Single-residue changes in an antibody Fv modelled against an Archangium aromatase/cyclase

Target, an aromatase/cyclase from Archangium (possibly one domain of it): METSVKNEIVIKQSPDIVYRCCTQVESWPQVFPTCLEVKQNAVNGNTREVIMEMTVSNAFGTNTIRSHRHYEHERQHIQFKMLTVPPQFAGMHGTWSVEPCEGGSRLVVIHTFEPAQPTAQAREELKRNVYVNTDQVLTHLKAWAERN

Starting Fv, numbered sequentially along each chain: VH: QVQLQQSDAELVKPGASVKISCKASGYTITFFPMHWAKQKPEQGLEWIGYINPGDGEIKYNEKFKGKATLTADKSSSTAYMQLNSLTSEDSAVYFCKRSLLGHWGQGTTLTVSS VL: DIQMTQSPASLSVSVGETVTITCRASENVFRNLAWYQQKQGKSPQLLVYAARMLDDGVPSRFSGSGSGTQYSLKINSLQSEDFGSYYCQHGDSLPFTFGGGTRLEIK

All structures and effects were computed rather than measured, with each effect judged from a predicted interface.

The first change was VL G91R, in CDR-L3, and the predicted outcome for binding was a decline. The glycine had grazed target Q136, and the much longer arginine made only marginal contact with Q136 and V132. Elsewhere, VH L101 and VL L46 lost interactions with target R128, and VH F32 with E125. The added bulk may have displaced its neighbors, and the starting Fv remained the working design.

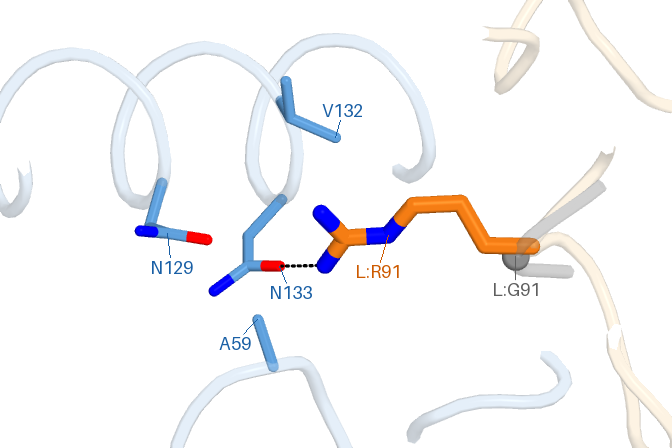
VL G91R near target A59, N129, V132 and N133, with the old side chain in gray, the new one in orange and target residues in blue. In every panel, a dashed line is a polar contact in that particular model; the text goes by what most predictions agree on, which may be fewer bonds.

Versus the working design, the CDR-L3 mutant VL F96Y was predicted to be the stronger binder. The phenylalanine had rested against target A59. Tyrosine preserved that contact and added a hydrogen bond to the A59 backbone, so its hydroxyl probably supplied a polar anchor while the ring stayed in place. The change was carried forward.

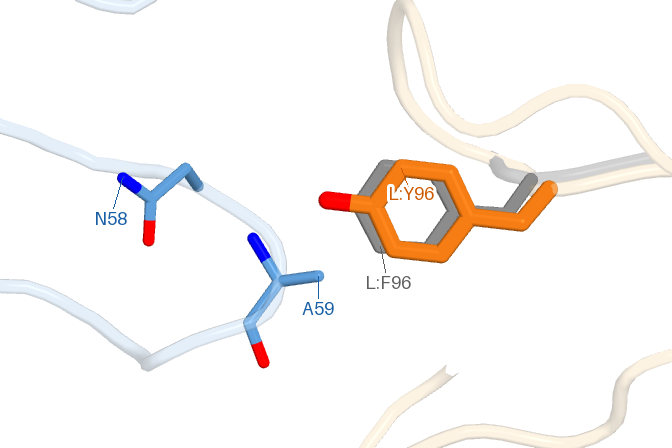
VL F96Y beside target N58 and A59.

VL D92E, also in CDR-L3, was likely an improvement in modelled binding. Like the aspartate, glutamate hydrogen-bonded to target Q136 and H140, and its backbone also bonded to Q136. It additionally lay against H140, while VH F32 gained contact with target Q88. The extra methylene apparently allowed a closer fit without sacrificing the carboxylate's bonds. E92 joined Y96 in the working design.

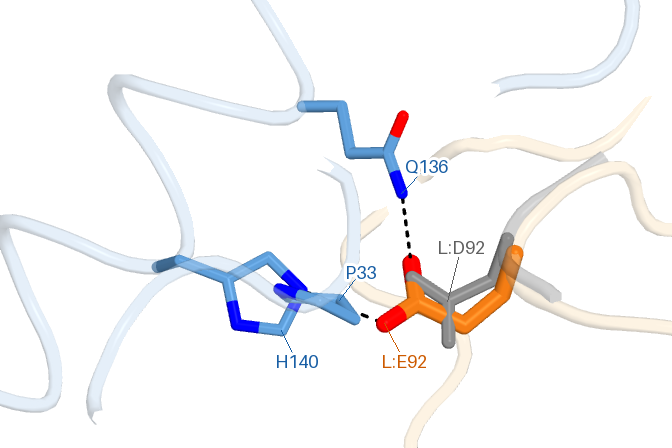
VL D92E with target P33, Q136 and H140.

The VL Y96Q mutant was classified as reducing predicted affinity. Tyrosine had both touched target A59 and bonded to its backbone, whereas glutamine held no consistent contact with the target. VH H35 also lost its bond to A59. A flexible amide seemed a poor substitute for a hydroxyl positioned by a rigid ring, and Y96 was retained.

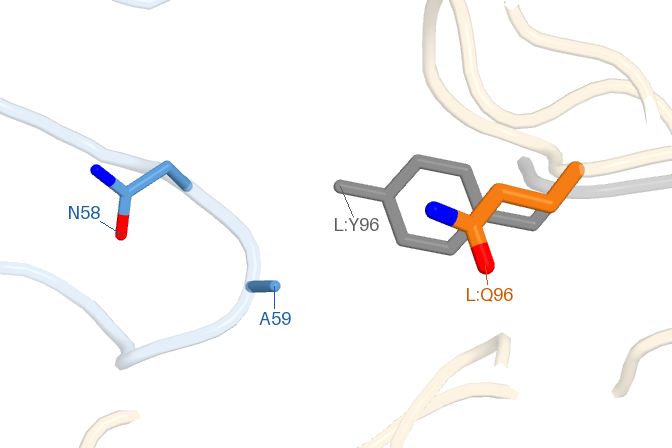
VL Y96Q beside target N58 and A59.

The next change was VL E92Y, for which the computed outcome was a large decline. Tyrosine lay against target P33, Q136 and H140 but made none of the glutamate's hydrogen bonds. VH H35 and E57 also lost bonds to the backbone of target A59 and T62, respectively. Aromatic contact apparently could not replace the polar network, and the change was discarded.

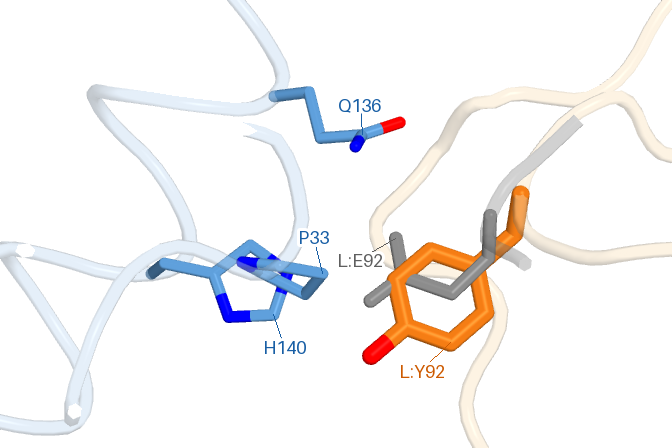
VL E92Y with target P33, Q136 and H140.

Compared with the working design, the CDR-H1 mutant VH P33G was predicted to bind far more weakly. Proline had sat against target F60, while glycine merely brushed A59, and VH H35 lost its hold on A59. Removing the ring took away a nonpolar surface and probably loosened the CDR, so the proline was kept.

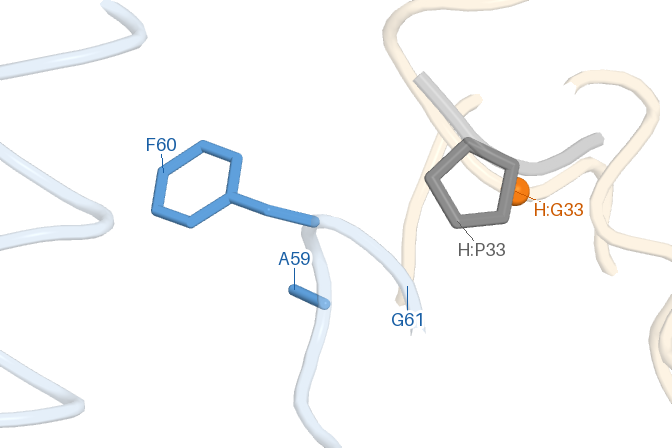
VH P33G next to target A59, F60 and G61.

The framework change VL Y49E was likely a major setback for modelled binding. Tyrosine had spanned R128, Y131 and V132 on a target helix. Glutamate formed a salt bridge with R128 and still touched V132, but lost Y131, and VH V2 lost contact with target Q121. Broad aromatic coverage appeared to be worth more than another charge pair with R128, which VL D55 had already engaged in the starting Fv. Y49 stayed.

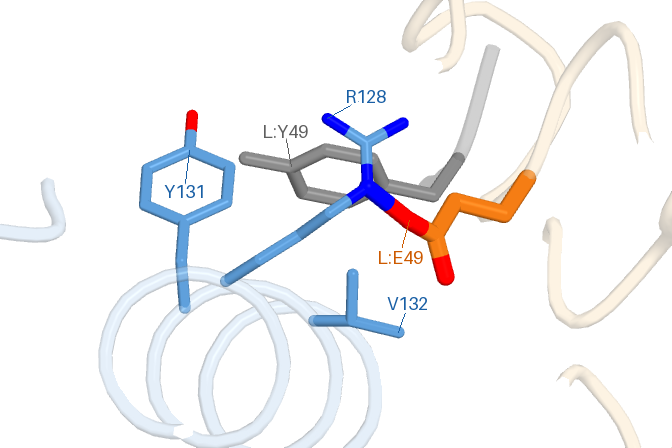
VL Y49E against target R128, Y131 and V132.

The VL E92N mutant was classed as sharply reducing predicted affinity. Asparagine kept a hydrogen bond to target Q136, but the bond from its backbone and all contact with H140 disappeared. VH P33 and H35 also disengaged from target F60 and A59. The similarly sized aspartate had bonded to both Q136 and H140, which suggested that the carboxylate mattered more than length alone. E92 was retained.

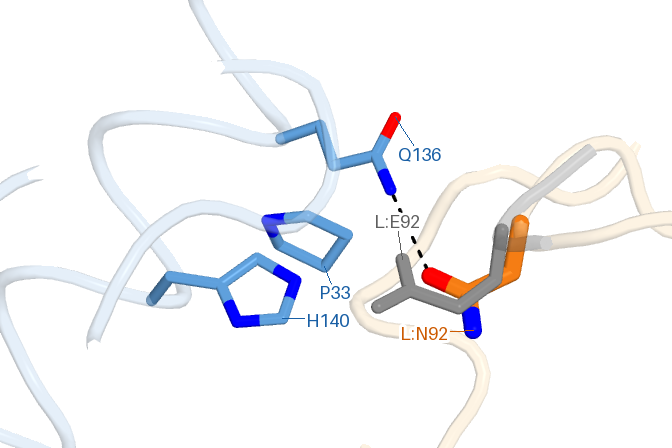
VL E92N with target P33, Q136 and H140.

In CDR-H2, the change VH N52L was made, and the predicted result was a steep decline. Asparagine had only skimmed target G61, and leucine likewise skimmed F60 and G61, so direct contacts did not explain the effect. VH H35, S99 and L101 lost contact with target A59, F60 and V132, respectively, hinting that the asparagine helped shape the binding surface. The working design was unchanged.

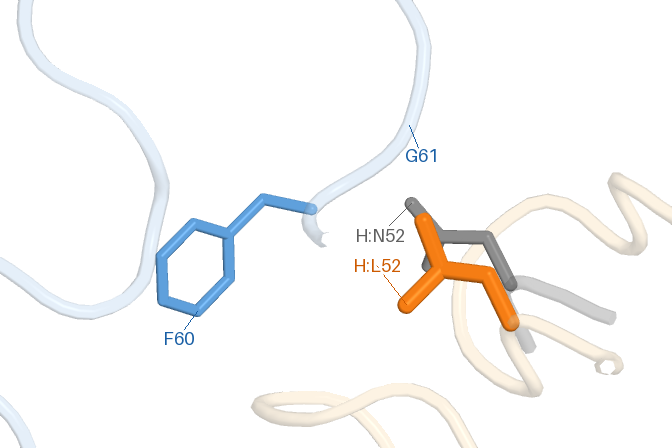
VH N52L near target F60 and G61.

Against the working design, VL Y96M was expected to be the weaker binder. Methionine kept neither the tyrosine's contact with target A59 nor its hydrogen bond, and formed no lasting replacement. With glutamine also disfavored, a flexible side chain, polar or not, seemed unable to do the work of the ring. Y96 was again kept.

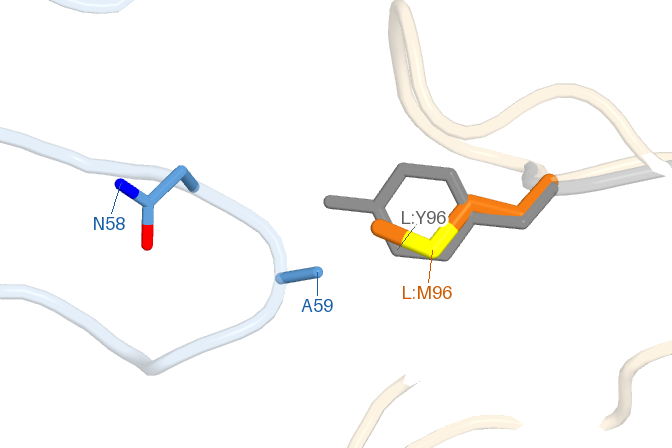
VL Y96M beside target N58 and A59.

VH F32Y, in CDR-H1, was likely a wash for predicted binding. Both rings contacted target Q88, E125 and L126, and the added hydroxyl found no hydrogen-bond partner on the target, unlike that of VL Y96. Gains at target T139 came with lost bonds to Q121 and E125. The change was not adopted.

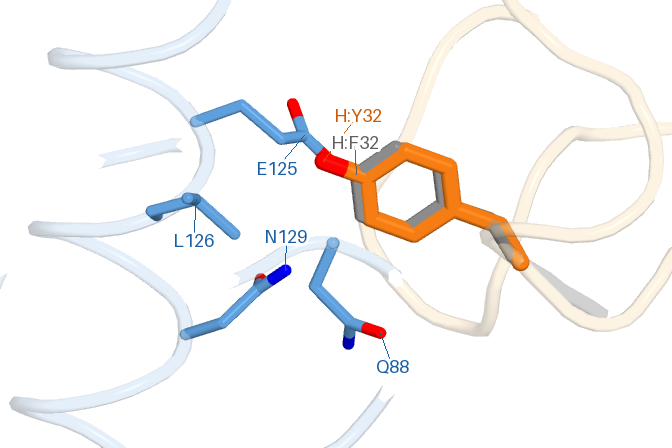
VH F32Y among target Q88, E125, L126 and N129.

The CDR-L1 mutant VL F30S was classified as greatly reducing computed affinity. Phenylalanine had covered target T139 and H140. Serine still touched T139 and hydrogen-bonded to H140, but CDR-H3 lost contacts with target F60, R128 and V132. The large ring probably helped seat the Fv on this helix in a way that a small polar group could not, and F30 remained.

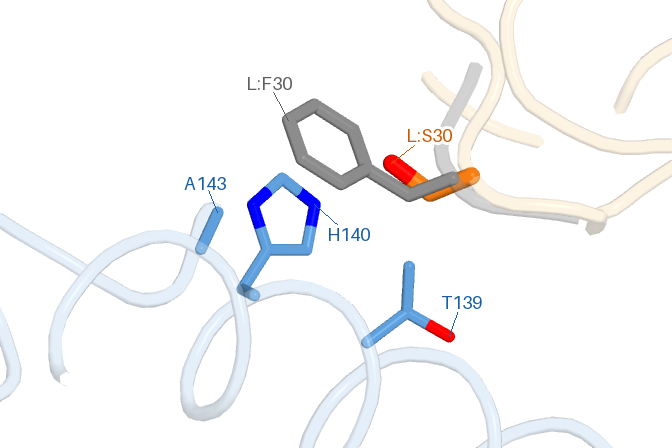
VL F30S against target T139, H140 and A143.

Another CDR-H1 change, VH F31M, left predicted binding about the same. Phenylalanine had contacted target P87, Q88, A116 and Q117, whereas methionine reached only Q88 and Q117. The narrower footprint carried no clear cost, suggesting that these target loops did not require an aromatic ring here. The working design kept F31.

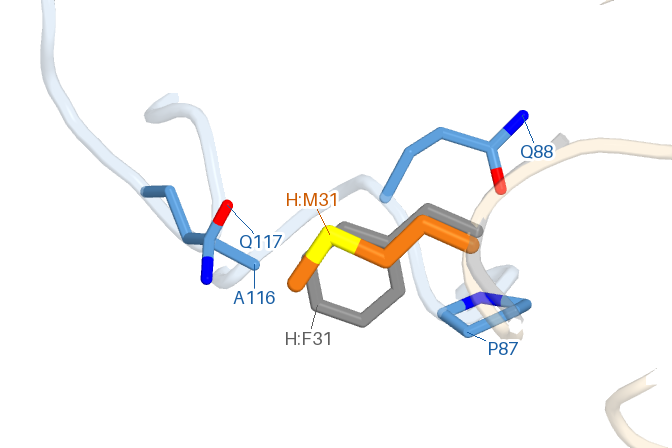
VH F31M among target P87, Q88, A116 and Q117.

Relative to the working design, the CDR-H2 mutant VH G54R was predicted to bind more strongly. Glycine had no persistent contact with the target. Arginine hydrogen-bonded to target N63 and the backbone of T62, and lay against P87. Its reach and hydrogen-bond donors apparently recruited additional surface, outweighing the lost interactions of VH S99 with target E125 and VH L101 with R128. The change was carried forward.

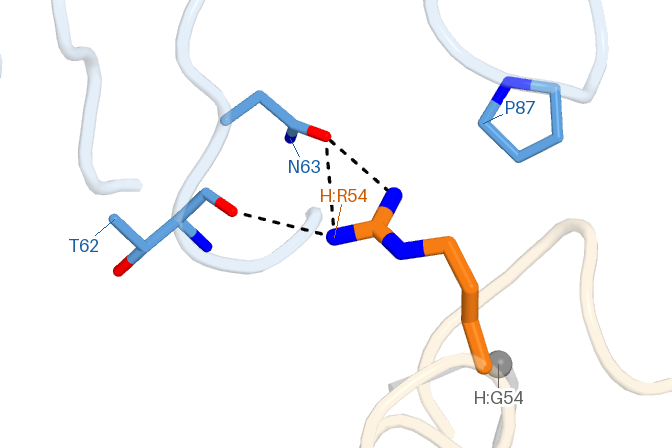
VH G54R with target T62, N63 and P87.

The best design combined VL F96Y, VL D92E and VH G54R. It was predicted to bind far better than the starting Fv, and its interface was modelled with confidence.

Final Fv: VH: QVQLQQSDAELVKPGASVKISCKASGYTITFFPMHWAKQKPEQGLEWIGYINPRDGEIKYNEKFKGKATLTADKSSSTAYMQLNSLTSEDSAVYFCKRSLLGHWGQGTTLTVSS VL: DIQMTQSPASLSVSVGETVTITCRASENVFRNLAWYQQKQGKSPQLLVYAARMLDDGVPSRFSGSGSGTQYSLKINSLQSEDFGSYYCQHGESLPYTFGGGTRLEIK

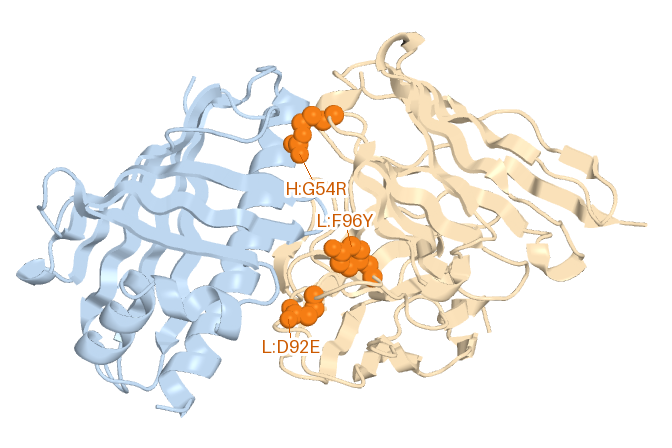
The whole final complex, with the target in pale blue, the Fv in pale orange and side chains that differ from the start as orange spheres.

Overall, the predictions favored a binder that held both the target segment from A59 to N63 and the helical face from E125 to H140. The first called for tyrosine at VL 96 to bond with the A59 backbone, proline at VH 33 against F60, and a long hydrogen-bond donor, arginine, at VH 54. The second called for aromatic rings at VL 49 and VL 30 and a carboxylate at VL 92, preferably glutamate, facing Q136 and H140. Salt bridges from VH R98, VL D55 and VL R31 to target E125, R128 and D135, respectively, persisted but were not tested by substitution.

VH 31 tolerated methionine and VH 32 tolerated tyrosine, without predicted gain. The models argued against arginine at VL 91, leucine at VH 52, glycine at VH 33, flexible side chains at VL 96 and loss of the acid at VL 92. They also disfavored giving up the ring at VL 30 or VL 49, even in exchange for a new hydrogen bond or salt bridge.